# Side-chain chemistry at an antibody interface with KmtR

A surface that mixes exposed nonpolar side chains with acidic and basic ones poses a chemical problem: a binder must cover the greasy parts while leaving polar groups with either water or a suitable partner. The target here, the HTH-type transcriptional regulator KmtR from an unclassified Streptomyces, presents such a surface across its helices, strands and loops. All structures and outcomes below are computed, and none has been confirmed by experiment.

Target sequence: MFALLADSTRLHLLWLLAQEEADVGTLSELCAASRTGVSQHLAKLRLAGLVDTRREGRHVVYRLTDGHLRRLVIEALSHADHRVTGAAAHD

Starting antibody Fv: VH: EVQLVQSGAEVKKPGASVKVSCKASGFAYNDEPTHWVRQRPGQGLEWIGWIILEDGGTMFDPKFQGKARITVDASISTAYLELSRLRSDDTAVYYCSRENLRYWGQGTLVTVSS VL: AVVMTQTPLSLPVTLGQPASISCKSSQSVEQPFGVIILNWFQQRPGQSPKRLIYLVSVRDSGVPDRFSGSGSGTDFTLKISRVEAEDLGVYYCWQWFQGGGTFGQGTKLEIK

Predicted starting complex, target first:
Amino acid sequence: MFALLADSTRLHLLWLLAQEEADVGTLSELCAASRTGVSQHLAKLRLAGLVDTRREGRHVVYRLTDGHLRRLVIEALSHADHRVTGAAAHD
Amino acid sequence: EVQLVQSGAEVKKPGASVKVSCKASGFAYNDEPTHWVRQRPGQGLEWIGWIILEDGGTMFDPKFQGKARITVDASISTAYLELSRLRSDDTAVYYCSRENLRYWGQGTLVTVSS
Amino acid sequence: AVVMTQTPLSLPVTLGQPASISCKSSQSVEQPFGVIILNWFQQRPGQSPKRLIYLVSVRDSGVPDRFSGSGSGTDFTLKISRVEAEDLGVYYCWQWFQGGGTFGQGTKLEIK
């Protein structure tokens, strides 16, 4: 779990998926990362049970496995990043 | 197929209370915000607040603090908006919405008149 | 609290011409990794709002290519490259920051 969260691109992907489910193309654009690199990170997250997939037409849509994980991601990144954003309160 | 189904229109007198329901079906999560939004006749959208079904956590726009109460019955995946001490300017359509406002209920007209 | 200011409030257009709607936040709403939760909605008369754009620039499924969203910092824009009759209605921006959200006042898109 924690080793998977140590990679900046994987954290960025988890943060995006905590906001909204998305396909690889959308995640690649939002992360400013290659589709191949994003796919490799998503494969690691899927094997670890952190994301699930479904087919929507010709697209594979990724989402966090459950809402408990979604909350943990939001809380973890809010605490870790509060000094960077300058936000007054992150819980 | 995701769906938000709201309770029917209400007609109330000033001073009464109303409780609008929003039943969610087909959603993957119960720990994401369910929002309530008001639209008075001829006016724009106003965010009231949200509730998280799983833990009952809420937040409100300051304008609605003390006026609105949002509750949940997680066992039937239903959120409720309760408005008390109704006045004529509470006449509006009330919407529920989920998944970052992607999905919307059909709206519930609450009419407050003497 | 974050205030969202839309301009213009009324936008008369000629069919087939472009339209542009501005939304400004009273403060930065940027979250970690530069993520901004900013959505655009269309509301036709008598209907529930319909989400068009989320995360500033991502079109929802089924939304025509003529709609696009952009922006950064506090300034955000919805563009319609070629207005069609079915585009008439009211458009709202929406932001979510630190557990709270705000709509803009709305922009009525109407035929000249």

Binder residues are labelled HC (heavy chain) or LC (light chain) and numbered sequentially along each chain. Each variant is compared with the parent, the best design up to that point.

## CDR-H1 and the light-chain loops

HC Asp31→Thr/LC Gln31→Leu is a far poorer predicted binder than the starting design. In the parent, HC Asp31 lies against target Gly67 and hydrogen-bonds to the backbone of target His68, while LC Gln31 rests on target Trp15. The variant has no reliable pose. Threonine may be too short to reach the backbone, or branched leucine may fit the tryptophan badly, but the effects cannot be separated.

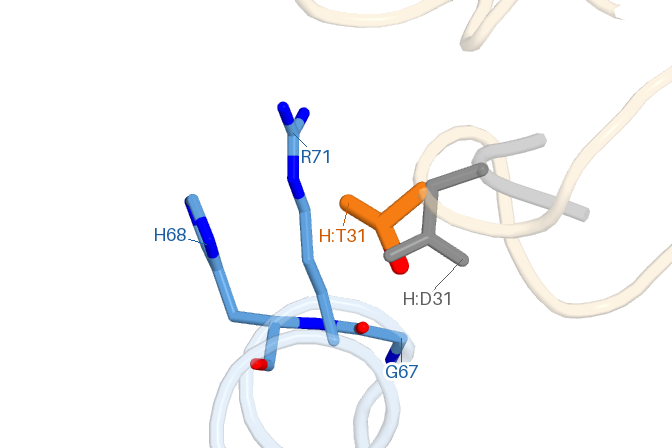
HC Asp31→Thr near target Gly67, His68 and Arg71, with the old side chain in gray, the new one in orange and target residues in blue. Only one of the repeated predictions is pictured each time, with dashes for its possible hydrogen bonds; the text follows the consensus of the predictions, so the two can differ.

With HC Glu32→Asp/LC Trp96→Phe, predicted affinity falls sharply. HC Glu32 only grazes target Arg70, and LC Trp96 in CDR-L3 has no consistent target contact, so the contacts do not explain why the complex becomes uncertain. Both replacements are smaller and might disturb the antibody's own loops.

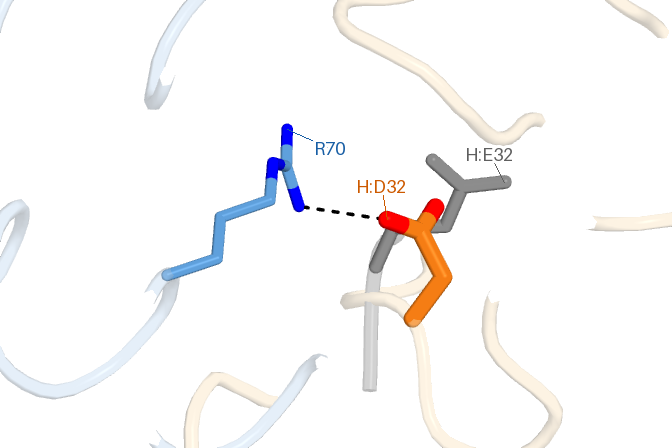
HC Glu32→Asp beside target Arg70.

LC Val58→Ala, in CDR-L2, is predicted to be severely damaging. The valine sits against target Thr26 and Leu30, and without its methyl groups no dependable binding arrangement emerges. This parent appears to rely on that small nonpolar contact.

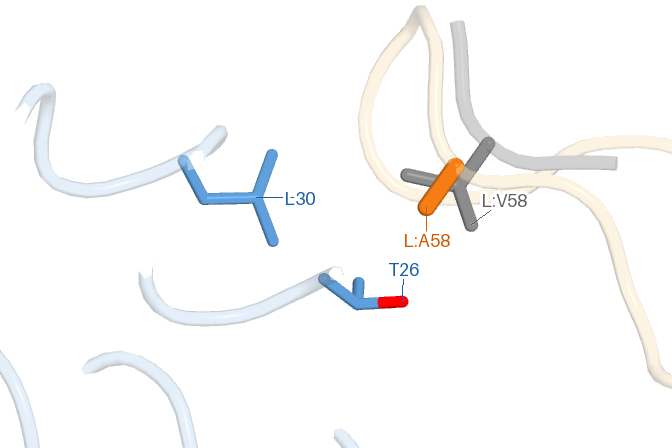
LC Val58→Ala next to target Thr26 and Leu30.

## CDR-L1 and target Trp15

LC Val35→Thr is a better predicted binder. Valine touches target Trp15 and Leu16; threonine gives up the leucine but stays against the tryptophan and adds a hydrogen bond to it. The two side chains have nearly the same shape, so the gain probably comes from the hydroxyl, which can pair with the indole NH. The edit is carried forward.

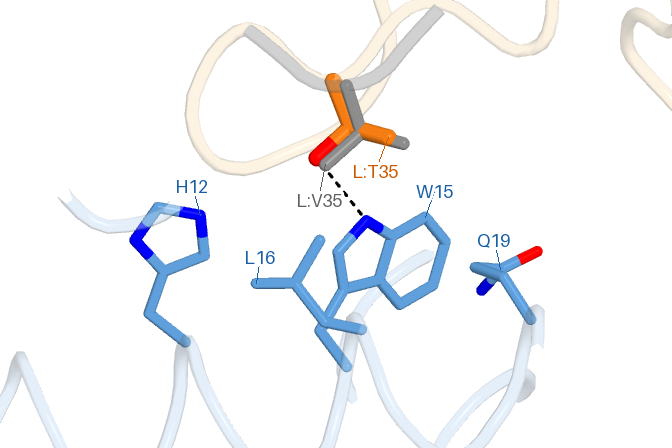
LC Val35→Thr among target His12, Trp15, Leu16 and Gln19.

Predicted affinity drops steeply for LC Gln31→Phe/LC Thr35→Asp. Both original residues contact target Trp15, and the model cannot place the variant with confidence. Aspartate could also accept a hydrogen bond, but its charge would be costly to bury beside nonpolar groups. Phenylalanine may also crowd the site, and either edit could be responsible.

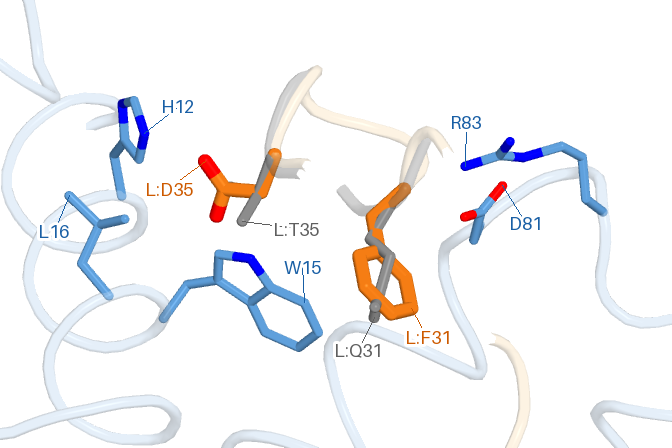
LC Gln31→Phe/LC Thr35→Asp laid onto the parent's pose, near target His12, Trp15, Leu16, Asp81 and Arg83.

## The target's strands and neighboring helices

HC Tyr29→Phe/LC Ser61→Ala is a poorer predicted binder. HC Tyr29 hydrogen-bonds to the backbone of target Leu64 and lies along target Asp66 and Gly67. Phenylalanine keeps the ring contacts and adds target Thr65, but has no hydroxyl for the bond. LC residue 61 merely brushes target Glu56 in either form, making the lost bond the likelier, though unproven, cause.

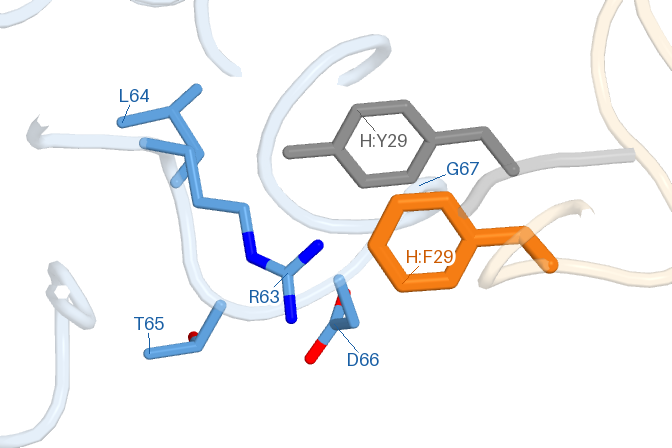
HC Tyr29→Phe along target Arg63 to Gly67.

The pair HC Asp55→Gly/LC Leu55→Ser is predicted to be highly damaging. In the parent, HC Asp55 in CDR-H2 forms a salt bridge with target Arg71, and LC Leu55 in CDR-L2 meets target Leu30. Glycine removes the charge and serine most of the nonpolar surface. No trustworthy pose remains, and either loss might account for that.

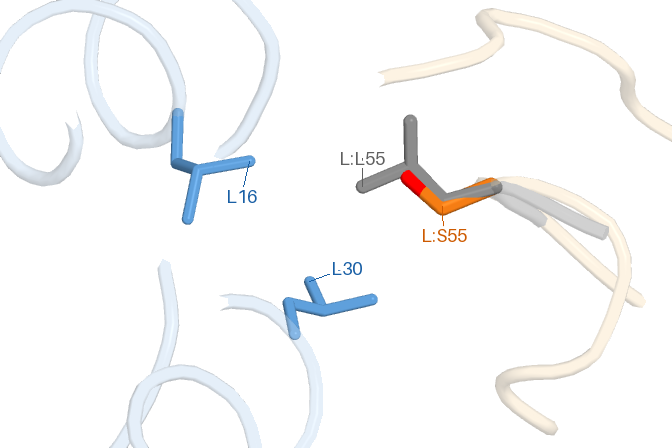
LC Leu55→Ser near target Leu16 and Leu30.

For HC Ala28→Phe/HC Asp31→Asn, predicted affinity rises greatly. HC Ala28 scarcely reaches target Arg63, whereas phenylalanine lies against both that residue and target Thr65, plausibly covering their carbon-rich portions. HC Asp31 hydrogen-bonds to the backbone of target His68 and, through its own backbone, to target Arg70. Asparagine, whose amide can donate as well as accept, bonds instead to the backbone of target Gly67 and touches target Arg71. The pose also shifts, so the credit belongs to the pair, and both edits enter the parent.

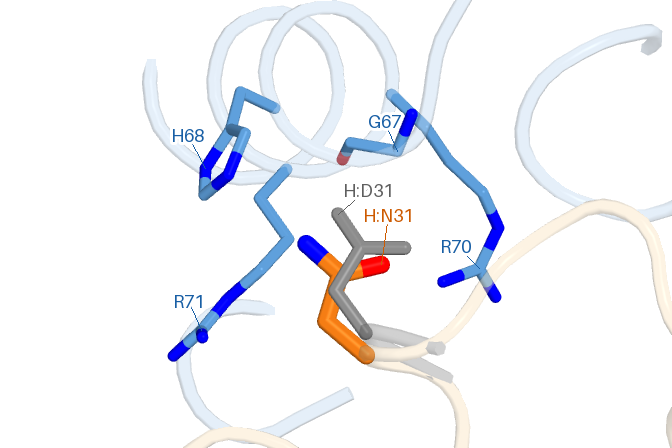
HC Asp31→Asn beside target Gly67, His68, Arg70 and Arg71.

HC Phe28→Gln/HC Trp50→Leu yields a much poorer predicted binder. The edits remove the ring lying on target Arg63 and Thr65, along with the CDR-H2 indole that touches target His90. The variant's placement is unresolved. Lost aromatic surface is a reasonable explanation, although HC Trp50 may also support the antibody's fold.

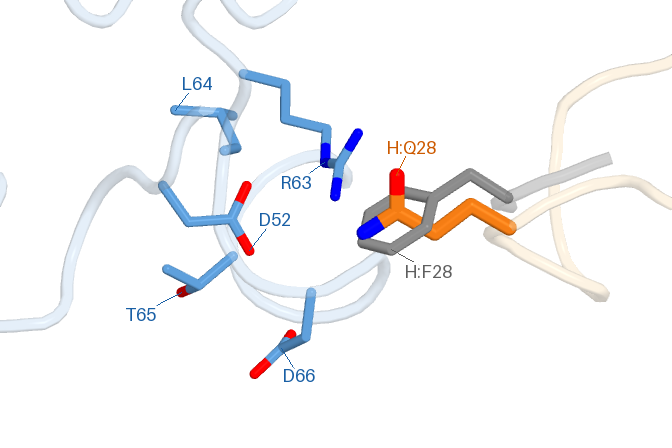
HC Phe28→Gln near target Asp52 and Arg63 to Asp66.

Combining HC Gly57→Arg/LC Ser61→Phe is predicted to be advantageous. Where LC Ser61 only skims target Glu56, phenylalanine spreads over target Glu56, His59 and Val61 on the strands. The pose shifts, and HC Arg102 in CDR-H3 gains a salt bridge to target Glu56. HC Gly57 has no steady contact, and its replacement brings a positive charge close to target Arg71, which should be unfavorable. The ring and salt bridge are therefore the more plausible benefits, though neither edit is tested alone. Both are kept.

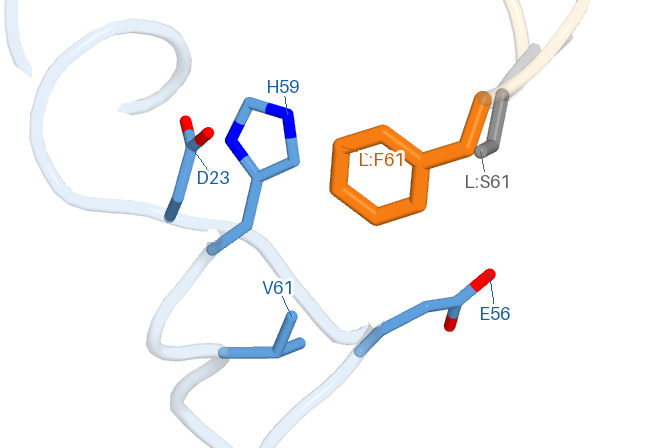
LC Ser61→Phe with target Asp23, Glu56, His59 and Val61.

## The interface's aromatic contacts and its margins

HC Phe28→Ile/LC Phe33→Trp lowers predicted affinity by a wide margin. HC Phe28 covers target Arg63 and Thr65, and LC Phe33 nestles against target Leu11, His12 and Trp15. Both replacements are hydrophobic, yet no convincing complex results. Shape may matter here, since isoleucine lacks a flat face and tryptophan may be too large for the space.

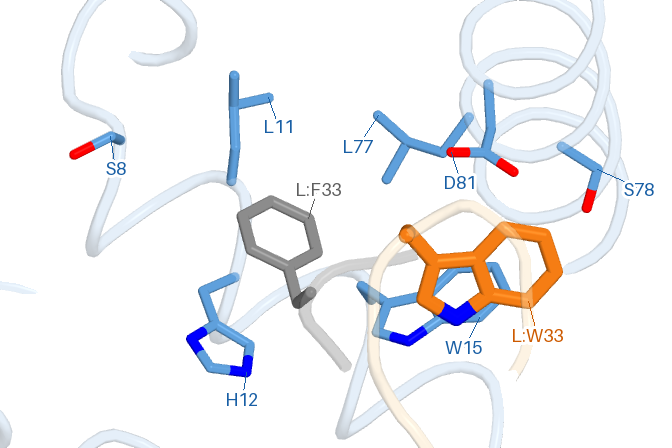
LC Phe33→Trp laid onto the parent's pose, near target Leu11, His12, Trp15, Leu77 and Asp81.

LC Val58→Ala/LC Gln98→Gly is predicted to be tolerated, with no clear change. Alanine loses target Thr26 but retains target Leu30, and nearby LC Leu55 picks up contacts with target Glu20 and Leu30. LC residue 98 has no steady contact in either form. The same alanine edit is severely damaging in the predictions for the starting design, so its cost depends on context, perhaps because the current parent has more support elsewhere. The parent is unchanged.

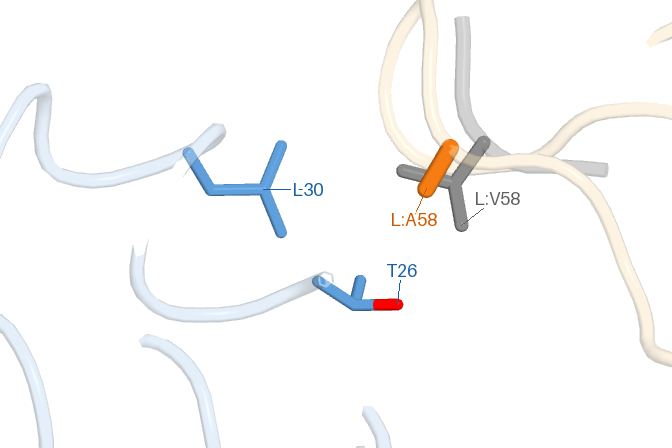
LC Val58→Ala beside target Thr26 and Leu30.

A large fall in predicted affinity follows HC Tyr29→Phe/HC Ile52→Tyr. HC Phe29 again lacks the bond to the target Leu64 backbone, and its contacts move from target Arg70 toward Arg63 and Thr65. HC Phe28 loses those two partners, while HC Phe27 reaches target Arg63. Unlike isoleucine, HC Tyr52 engages the target, touching Arg71 and bonding to the Asp91 backbone. These additions apparently fail to offset the rearrangement of CDR-H1, which either edit could have caused.

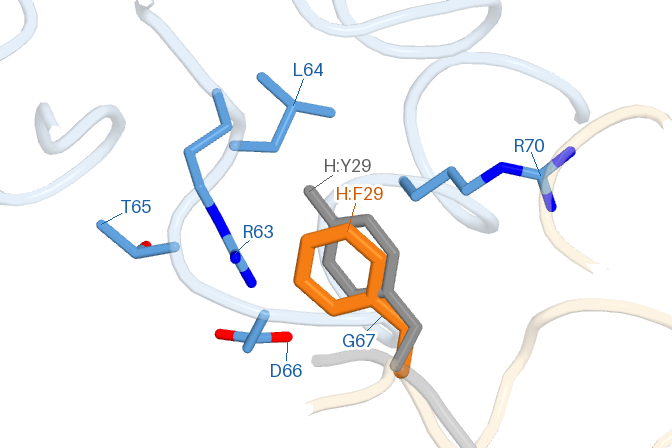
HC Tyr29→Phe near target Arg63 to Gly67 and Arg70.

## CDR-L3 and the heavy-chain contacts near target His68

LC Gln98→Gly/LC Gly100→Gln leaves predicted affinity about level. Neither CDR-L3 position engages the target consistently before or after the edits. LC Phe33 gains a contact with target Leu77 without evident benefit, and the edits are not adopted.

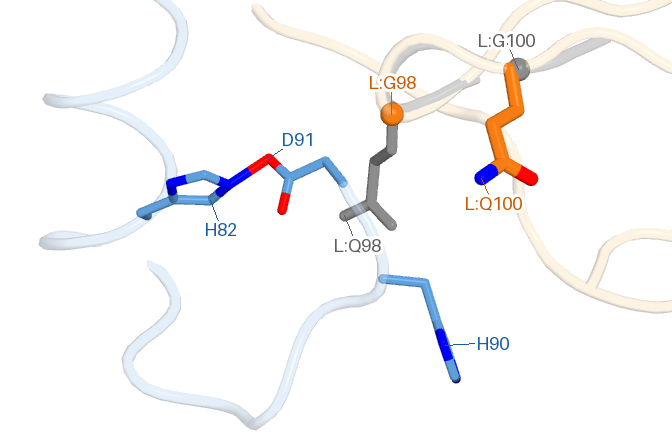
LC Gln98→Gly/LC Gly100→Gln with target His82, His90 and Asp91.

On its own, LC Gln98→Gly is also predicted to be neutral. Glutamine makes no lasting contact, and glycine comes only marginally within reach of target His90. This side chain seems to contribute little, and the parent stands.

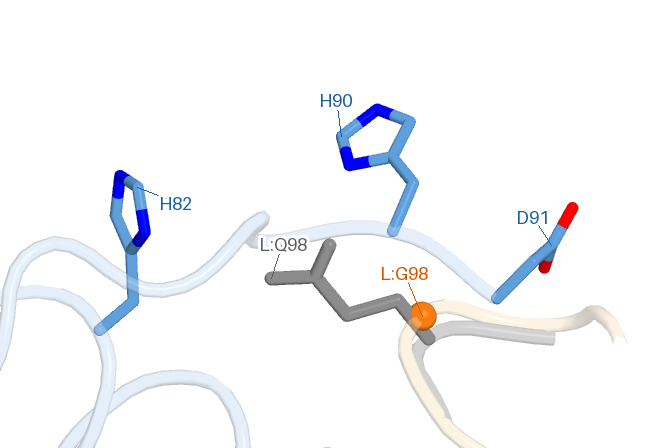
LC Gln98→Gly with target His82, His90 and Asp91.

HC Glu32→Tyr/HC Glu54→His is a poorer predicted binder. HC Tyr32 lies against target Arg70 more fully than glutamate does, and HC Asn100 gains a hydrogen bond to the target Gln19 backbone. However, HC Glu54 hydrogen-bonds to target His68, which the replacement histidine hardly reaches. Losing that bond, or removing negative charge near target Arg70 and Arg71, may outweigh the new contacts.

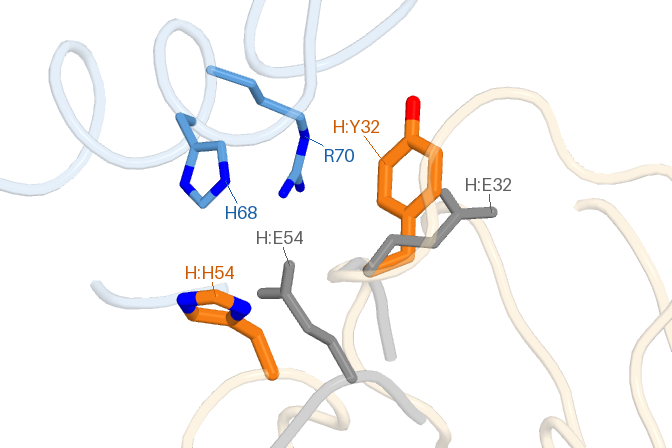
HC Glu32→Tyr/HC Glu54→His near target His68 and Arg70.

## The resulting design

The best design overall carries HC Ala28→Phe/HC Asp31→Asn/HC Gly57→Arg/LC Val35→Thr/LC Ser61→Phe. It is a far better predicted binder than the starting Fv, and its interface is modelled with confidence.

Final sequence: VH: EVQLVQSGAEVKKPGASVKVSCKASGFFYNNEPTHWVRQRPGQGLEWIGWIILEDGRTMFDPKFQGKARITVDASISTAYLELSRLRSDDTAVYYCSRENLRYWGQGTLVTVSS VL: AVVMTQTPLSLPVTLGQPASISCKSSQSVEQPFGTIILNWFQQRPGQSPKRLIYLVSVRDFGVPDRFSGSGSGTDFTLKISRVEAEDLGVYYCWQWFQGGGTFGQGTKLEIK

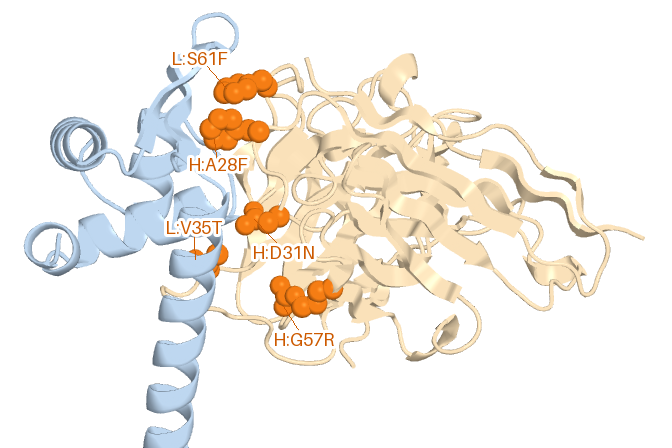
The whole final complex, with the target in pale blue, the binder in pale orange and side chains that differ from the start as orange spheres.

## What the KmtR surface asks of a binder

Around target Trp15, the predictions favor a close fit with a neutral hydrogen-bonding partner. LC Gln31, Pro32 and Phe33 surround the tryptophan, and LC Thr35 supplies the only improvement traced to a single edit. Along target Arg63 to Gly67, they favor an aromatic ring at HC 28, a tyrosine with its hydroxyl at HC 29 and an amide at HC 31. A ring at LC 61 suits the strand surface, and nonpolar side chains at LC 55 and 58 suit target Leu30. These preferences rest mostly on paired edits.

The favored design also matches charges and polar groups: HC Asp55 with target Arg71, HC Glu54 with target His68, HC Arg102 with target Glu21 and Glu56, and LC Arg51 with target Glu20. Like charges remain between HC Arg57 and target Arg71 and between HC Arg102 and target Arg54, with no evidence that they help.

The predictions argue against removing the HC Tyr29 hydroxyl, replacing the HC Phe28 ring, stripping acidic groups from CDR-H2, or adding bulk or negative charge beside target Trp15. Trimming LC Val58 is risky in some backgrounds, while the edits at LC 98 and 100 offer no predicted gain.